Substitutions in a nanobody against citrate lyase acyl carrier protein

The target is citrate lyase acyl carrier protein from Bacillota: MEIKKAAVAGTMESSDVYVEIKPASDIAVQIESVVAQQFGEEIERVVRQVLEENGVKGAHVSLNDKGAVECVIRARVETAIRRGEGERDQ

The starting nanobody, numbered sequentially along its chain, is: QLQLVETGGGLVKPGGSLRLSCVVSGFTSSDYLDAWVRQAPGKELEWVSSIYSYNGRIKYEDSVKGRFTISTDNAKNTLYLQMSSLKPEDTAVYYCARFELDPDSGRYWGQGTQVTVSS

The predicted pose of the binder on its target:
């Protein structure tokens, strides 16, 4: 699956996560989180897992996490992938 | 506006089973994620299981894999969590939640139901 355009998903609200995805030739993940010191590596692992599960080979992904539970992080990243793929115009 | 109501919690011995139910009422026109999330005493919220509306994809937190099963009955607008082989560490308040994903709109939580696993 190819990321064809920049896209965003989620919100900056408490207990949510804001996700930005951009086209790229490689995978890069940047995480800002209120729990980054303790859980930053796990959040990055979750993001990379979602990218792999969706067959994304190239993207730069930025997250601003305000304390989202893992399932919300996964869901917002997947929504960003779908929007960046261009199959649904949101 | 959605309302979510959990039922089915209670006291159960280790090794026992419970089925939690979450009745969803109200309107949604978005793609969404339905989830069970729990909070043990003195702990942060922990995701348990989720199901994606548009493709039915199911995920479980590692410690519940093989013991818990998430499911839905769309005719009844109900989300279920079948719990088996329960352990004392599963003791928590269990919340159902719906997160509207596309468009990014509401996040809705039930009031929670207590599950206590104790001898």
């Amino acid at each position: 699956m190819e990321i064809k355009k920049a896209a965003v998903a989620g919100t900056m609200e408490s207990s949510d996560v804001y996700v930005e995805i951009k086209p790229a030739s490689d995978i890069a993940v940047q995480i800002e989180s209120v729990v980054a010191q303790q859980f930053g590596e796990e959040i990055e692992r979750v993001v990379r897992q979602v990218l792999e599960e969706n067959g994304v080979k190239g993207a730069h992904v930025s997250l601003n996490d305000k304390g989202a539970v893992e399932c919300v992080i996964r869901a917002r990243v997947e929504t960003a992938i779908r929007r960046g793929e261009g199959e649904r115009d949101q | 506006q959605l309302q979510l109501v959990e039922t089915g919690g209670g006291l159960v011995k280790p090794g026992g089973s419970l089925r939690l139910s979450c009745v969803v009422s109200g309107f949604t026109s978005s793609d969404y994620l339905d989830a069970w999330v729990r909070q043990a005493p003195g702990k942060e919220l922990e995701w348990v299981s989720s199901i994606y509306s548009y493709n039915g994809r199911i995920k479980y937190e590692d410690s519940v894999k093989g013991r818990f099963t998430i499911s839905t009955d769309n005719a009844k607008n109900t989300l279920y969590l079948q719990m088996s082989s329960l352990k004392p560490e599963d003791t928590a308040v269990y919340y159902c939640a719906r997160f509207e994903l596309d468009p990014d709109s509401g996040r809705y939580w039930g009031q929670g139901t207590q599950v206590t696993v104790s001898s």

All structures and binding effects described here are predicted by computation, and none has been measured in a laboratory.

What happens when the nanobody has phenylalanine in place of both Tyr52 and Leu101? Predicted binding is greatly reduced relative to the parent, the best design so far, which here is the starting sequence. In the parent, Tyr52 of CDR2 rests against target Ala75 and Glu78, and Leu101 of CDR3 against Ala75 and Arg76. The variant cannot be placed reliably. A missing hydroxyl or a bulkier ring against this helix could be responsible, and neither substitution is kept.

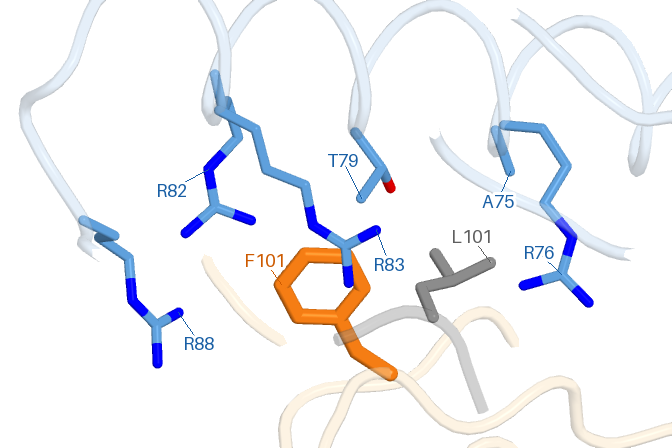
Phenylalanine (orange) in place of Leu101 (gray) is laid onto the parent's pose, with target residues including Ala75, Arg76 and Thr79 in blue. Here and below, any dashes link polar atoms that lie close in one sampled model; the description keeps to bonds found in a majority of the models.

How does threonine in place of Asp102 fare? It comes out behind in the prediction. This CDR3 aspartate forms a salt bridge with target Arg83. Losing the charge may matter, as may threonine's branched shape, but the variant's structure is too uncertain to tell.

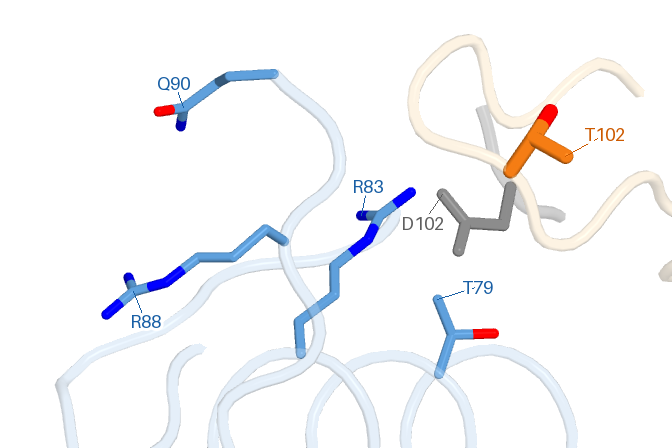
Threonine in place of Asp102 is shown near target Thr79, Arg83 and Arg88.

What about alanine in place of Leu33, histidine in place of Arg57 and phenylalanine in place of Leu101? The set is computed to be strongly unfavorable and yields no dependable complex. Alanine would shorten the CDR1 side chain that meets target Cys71, histidine would probably give up Arg57's salt bridge to target Glu78, and phenylalanine might crowd the helix.

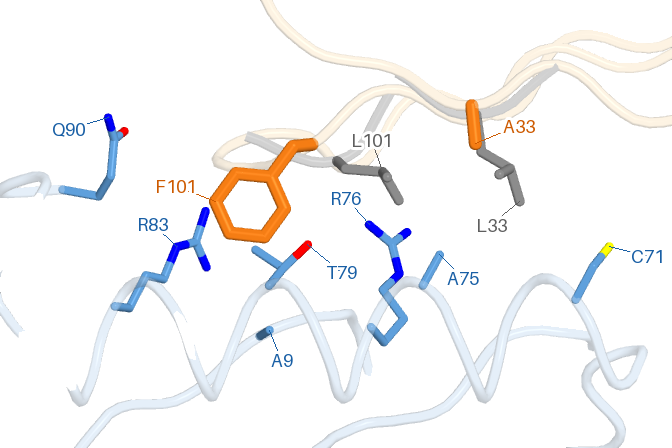
Phenylalanine in place of Leu101 and alanine in place of Leu33 are laid onto the parent's pose near target Cys71, Ala75 and Arg76.

What follows from glutamate in place of Tyr54, histidine in place of Lys59 and alanine in place of Asp102? Predicted binding is essentially unchanged, and the parent stays. Position 54 trades a hydrogen bond to target Glu78 and packing against Arg82 for a salt bridge with Arg82. His59 loses lysine's salt bridge to target Glu53 but lies against Arg74 without the like charge. Ala102 only grazes target Arg83, and Leu101 leaves target Ala75. Gains and losses plausibly cancel.

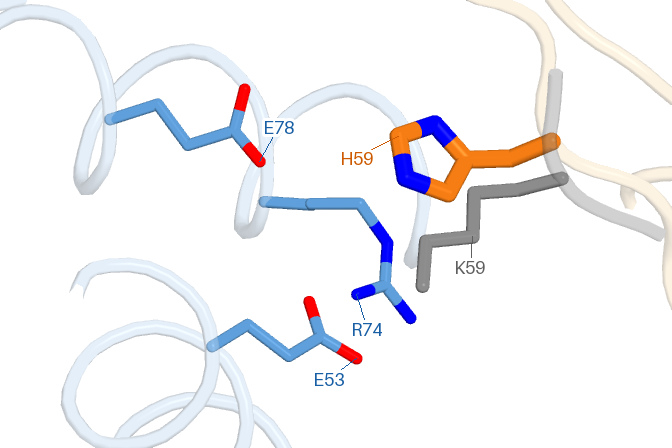
Histidine in place of Lys59 is shown with target Glu53, Arg74 and Glu78.

How does the design respond to leucine in place of Asp31, tyrosine in place of Leu33 and glycine in place of Tyr52? The modelled interaction gets much weaker, with no settled arrangement. The substitutions remove the charge that pairs with target Arg82, add bulk beside Cys71 and delete the ring covering Ala75 and Glu78. Any of these could contribute.

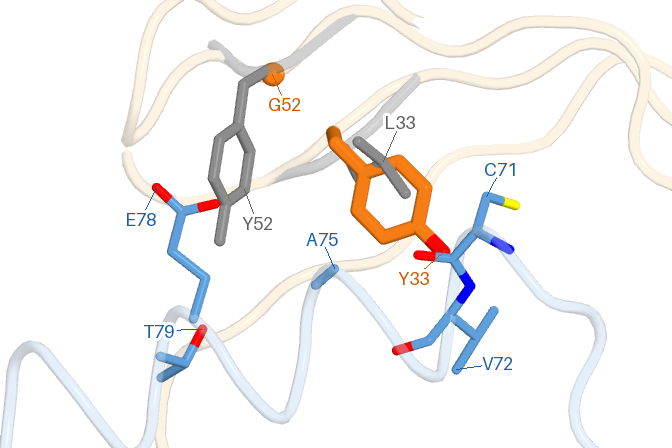
Tyrosine in place of Leu33 and glycine in place of Tyr52 are laid onto the parent's pose near target Cys71, Ala75 and Glu78.

What is the effect of phenylalanine in place of Tyr54 with glycine in place of Asp102? The pair comes out far behind in the prediction. Phenylalanine lacks the hydroxyl for hydrogen bonding to target Glu78, while glycine cannot form a salt bridge with Arg83 and may loosen CDR3. Both explanations are inferred from the parent, because the variant's placement is uncertain.

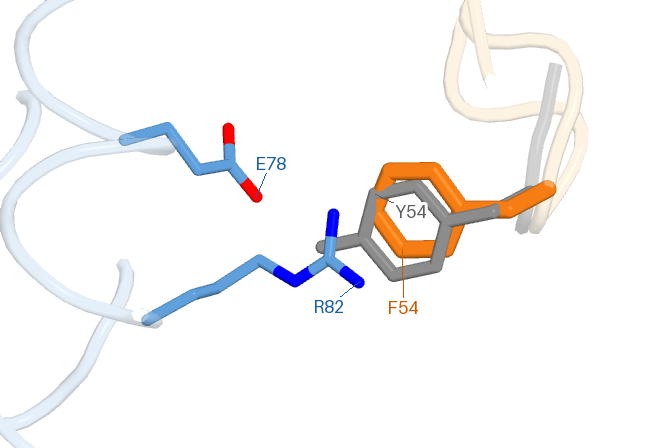
Phenylalanine in place of Tyr54 is laid onto the parent's pose beside target Glu78 and Arg82.

What does tyrosine in place of Asp104 do? Predicted binding is greatly improved, and this variant becomes the parent. Asp104 touches target Ala9, hydrogen bonds to the Gly10 backbone and forms salt bridges with Arg76 and Arg83, whereas Tyr104 makes no lasting contact. Neighboring Ser105 gains a backbone hydrogen bond to target Arg76. The loop may sit more comfortably, but the contacts do not explain so large a gain.

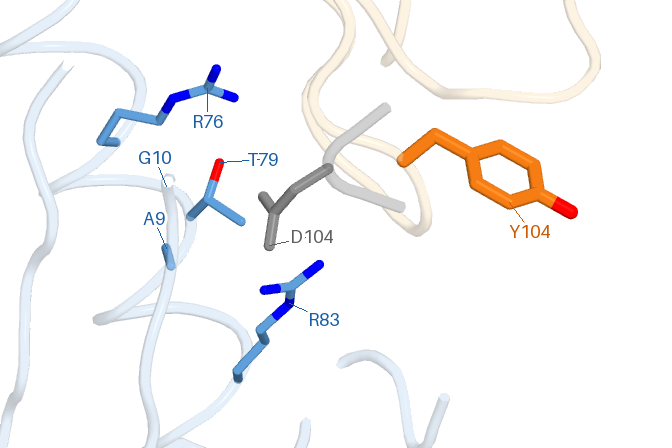
Tyrosine in place of Asp104 is shown with target Ala9, Gly10, Arg76 and Arg83.

On this parent, what comes of phenylalanine in place of Tyr54, aspartate in place of Asn55 and methionine in place of Glu100? The combination is computed to be highly unfavorable, and no trustworthy complex emerges. Asn55 has no stable partner and Glu100 meets target Arg76 through a backbone hydrogen bond, so the lost Tyr54 hydroxyl is again a suspect, although altered loop charges could also matter.

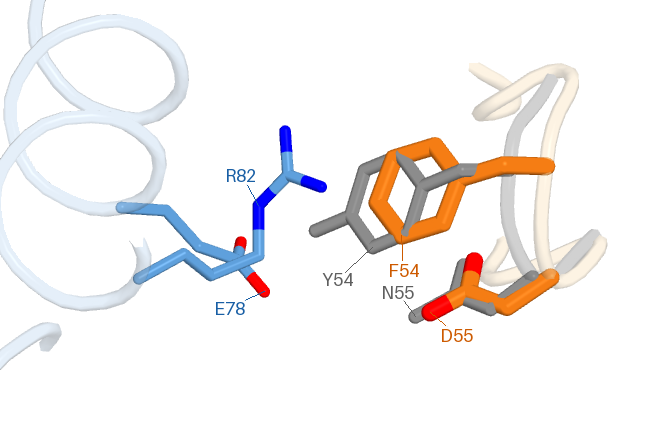
Phenylalanine in place of Tyr54 and aspartate in place of Asn55 are laid onto the parent's pose near target Glu78 and Arg82.

What if CDR3 has aspartate in place of each of Pro103, Tyr104 and Arg107? The modelled interaction gets stronger, and all three substitutions are carried forward. Asp103 forms a salt bridge with target Arg83, which proline only brushes, while the restored Asp104 has no steady partner. Arg107 pairs with target Glu13 and Asp16 but sits near the positive Arg76, and Asp107 pairs with Arg76 instead. Better charge matching is a likely contributor.

The nanobody also shifts. Its Asp31, Ala35 and Arg57 gain packing against target Arg82, Cys71 and Glu53 respectively, while its Leu33, Tyr52 and Tyr54 lose packing against target Cys71, Ala75 and Arg82.

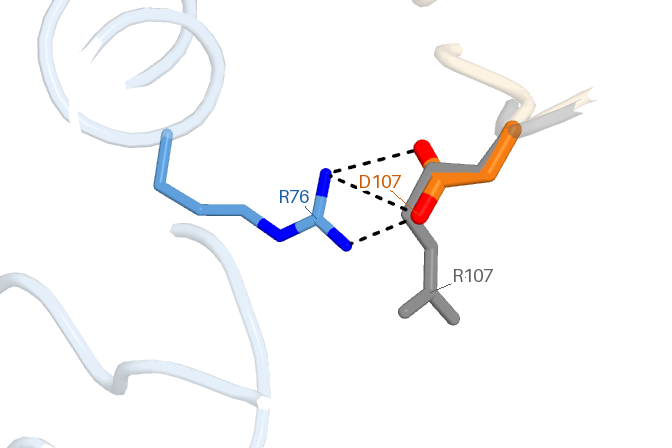
Aspartate in place of Arg107 is shown beside target Arg76, with the earlier nanobody laid onto the new pose.

How do phenylalanine in place of Tyr54 and leucine in place of Phe99 compare with this parent? Predicted binding is sharply reduced, leaving the geometry unresolved. Tyr54 now only skims the target, whereas Phe99 in CDR3 covers target Cys71, Val72 and Ala75. Leucine may fill that nonpolar patch less well, but the trial does not separate the substitutions.

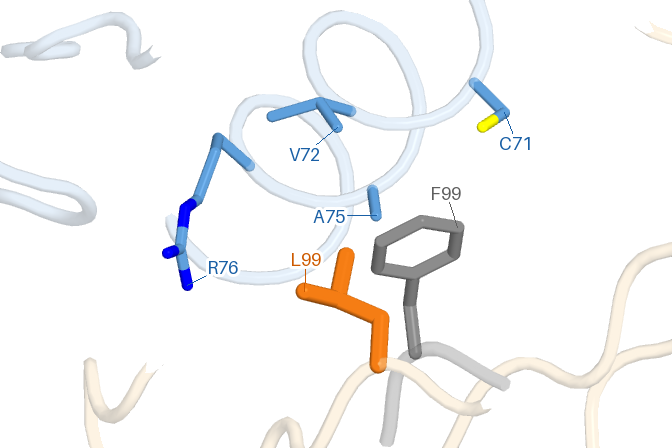
Leucine in place of Phe99 is shown with target Cys71, Val72 and Ala75.

What results from arginine in place of Tyr54 and serine in place of Asp103? The pair comes out ahead in the prediction and joins the parent. The nanobody's Arg54 hydrogen bonds to the target's Asn54, despite lying near the like charge of Arg82. Ser103 replaces the salt bridge to target Arg83 with a backbone hydrogen bond, and Leu33 gains contact with target Arg74. Together, the new contacts appear to outweigh the electrostatic costs.

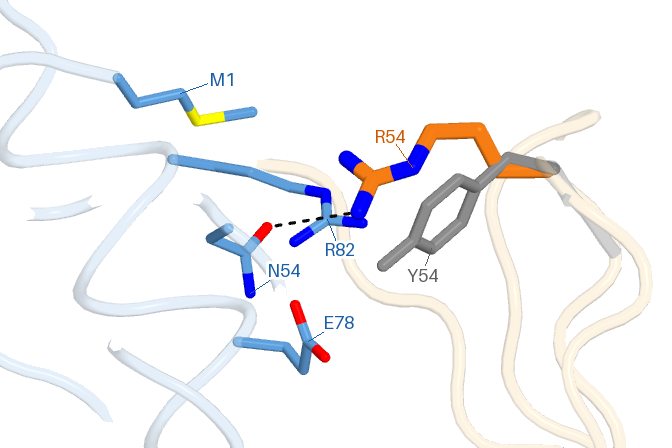
Arginine in place of Tyr54 is shown with target Asn54, Glu78 and Arg82.

What about tyrosine in place of Arg57, glutamine in place of Ser103 and histidine in place of Ser105? The modelled interaction gets far weaker, and the variant has no reliable placement. Tyrosine cannot keep Arg57's salt bridge to target Glu53, and larger side chains may fit poorly where the serines approach target Thr79 and Arg83.

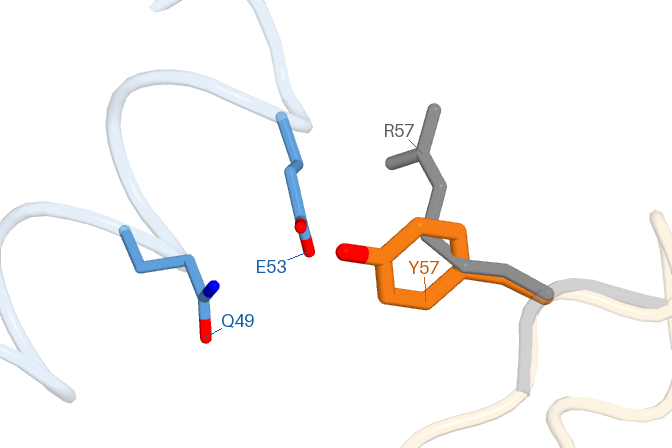
Tyrosine in place of Arg57 is laid onto the parent's pose near target Gln49 and Glu53.

How does a trial of tryptophan in place of Tyr52, serine in place of Phe99 and glycine in place of Asp104 turn out? It is computed to be very unfavorable, with no well-defined complex. Tyr52 now lies against target Arg74 and hydrogen bonds to Glu78, a fit that tryptophan may disrupt. Serine would leave the patch beneath Phe99 largely uncovered, and glycine could make the loop more flexible.

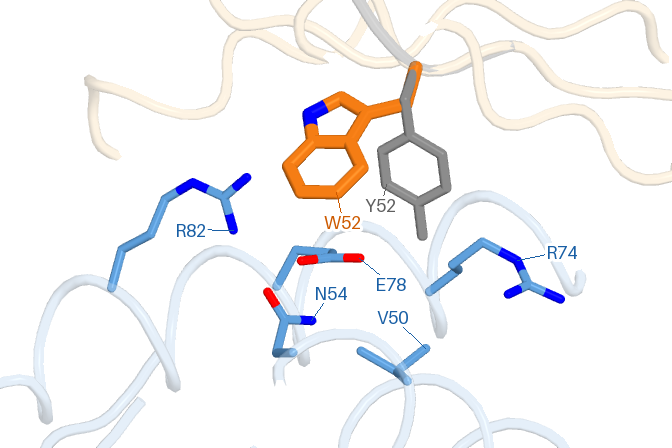
Tryptophan in place of Tyr52 is laid onto the parent's pose near target Val50, Arg74 and Glu78.

What happens with only aspartate in place of Leu101? Predicted binding is greatly reduced. Leucine nestles against target Ala75, Glu78 and Arg82 and makes a backbone hydrogen bond to Thr79. The variant's contacts are uncertain, but aspartate probably sacrifices nonpolar packing while bringing a negative charge close to Glu78.

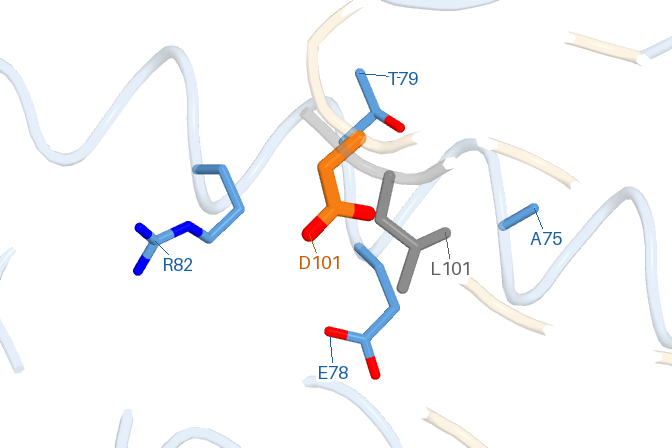
Aspartate in place of Leu101 is shown with target Ala75, Glu78, Thr79 and Arg82.

What is the effect of histidine in place of Tyr52, alanine in place of Lys59 and proline in place of Asp107? The variant comes out far behind in the prediction and finds no dependable position. It removes the side chains that form salt bridges from position 59 to target Glu53 and from position 107 to target Arg76, and it shrinks the ring beside Arg74. The cost may be shared.

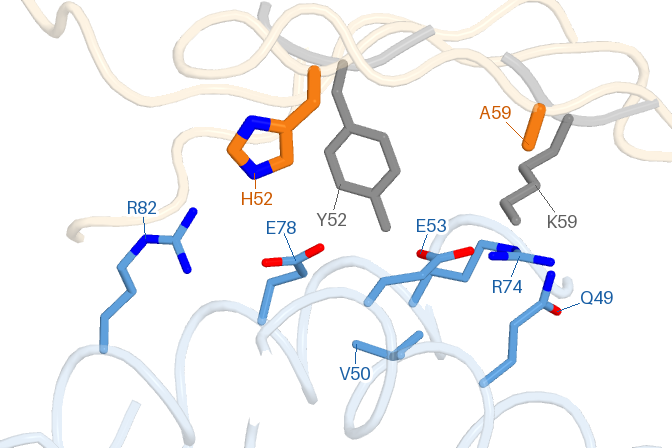
Histidine in place of Tyr52 and alanine in place of Lys59 are shown near target Glu53, Arg74 and Glu78.

And histidine in place of Tyr52 by itself? The modelled interaction gets much weaker. His52 still touches and hydrogen bonds to target Glu78 but loses contact with Arg74. Elsewhere, Asp31 loses packing against target Arg82, Leu33 leaves target Arg74, and Arg54 loses its hydrogen bond to target Asn54. Tyrosine's larger ring therefore seems to support the surrounding interface in a way that the hydrogen bond alone cannot.

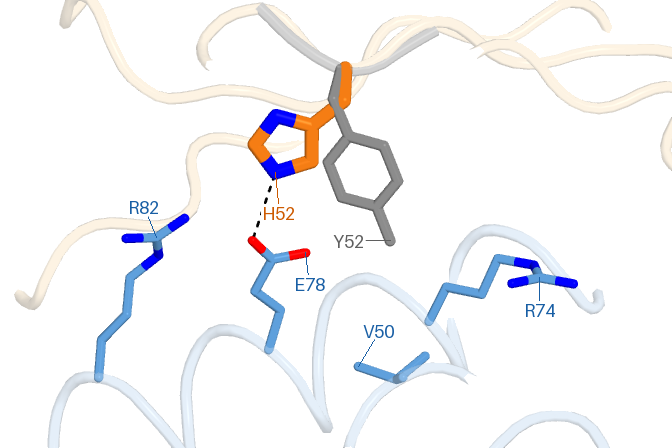
Histidine in place of Tyr52 is shown with target Val50, Arg74, Glu78 and Arg82.

How do arginine in place of Lys59 and lysine in place of Phe99 fare? They are computed to be strongly unfavorable, and the complex is poorly defined. Arginine preserves the charge facing target Glu53, whereas lysine would put a charge on the nonpolar patch around target Val72. The latter is the likelier cause, though it is not tested alone.

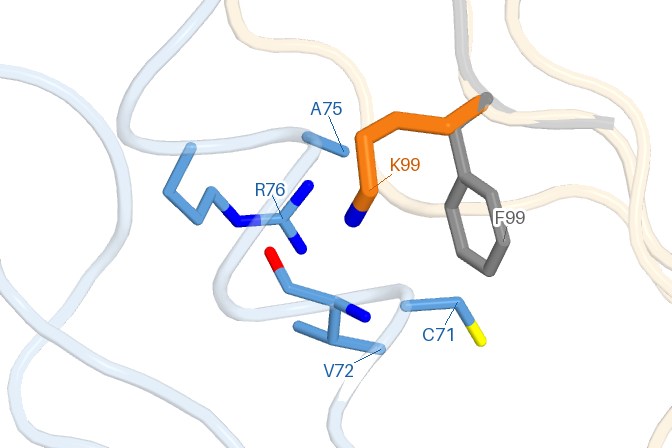
Lysine in place of Phe99 is laid onto the parent's pose near target Cys71, Val72 and Ala75.

The best design overall, far ahead of the start in the prediction, is: QLQLVETGGGLVKPGGSLRLSCVVSGFTSSDYLDAWVRQAPGKELEWVSSIYSRNGRIKYEDSVKGRFTISTDNAKNTLYLQMSSLKPEDTAVYYCARFELDSDSGDYWGQGTQVTVSS

It has arginine in place of Tyr54, serine in place of Pro103 and aspartate in place of Arg107, with position 104 back to aspartate. Its interface is modelled with confidence.

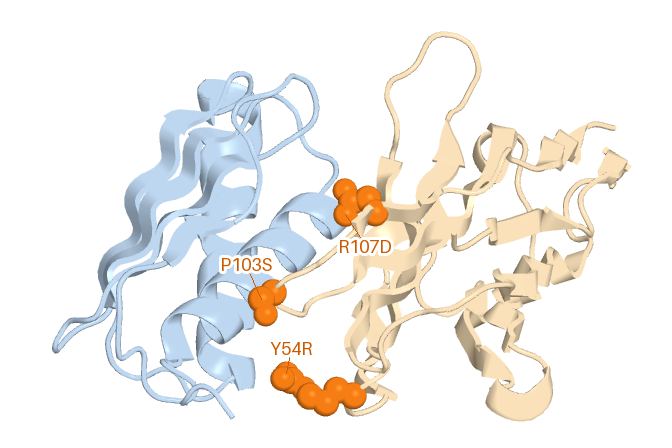
The final complex shows the target in pale blue and the nanobody in pale orange, with side chains that differ from the start as orange spheres.

Against this target, the predictions favor a nonpolar core surrounded by polar and charged partners. Phe99 covers target Cys71, Val72 and Ala75, while framework Val37, Leu45 and Trp47, which no trial varies, meet target Val69 to Cys71. Single substitutions support tyrosine at position 52, against target Arg74 and Glu78, and leucine at position 101, along the same helix. The case for phenylalanine at 99 rests on combined substitutions.

Around that core, the favored design sets acidic Asp31 and Asp107 opposite target Arg82 and Arg76, and basic Arg57 and Lys59 opposite target Glu53. Its Arg54 and Ser103 add hydrogen bonds to target Asn54 and Arg83. The predictions argue against histidine at 52 and aspartate at 101 and, less directly, against a smaller or charged residue at 99 or phenylalanine at 54 or 101. They do not reward every salt bridge, since predicted binding improves in trials that give them up at positions 103 and 104, so each charge is best judged together with the fit of its loop.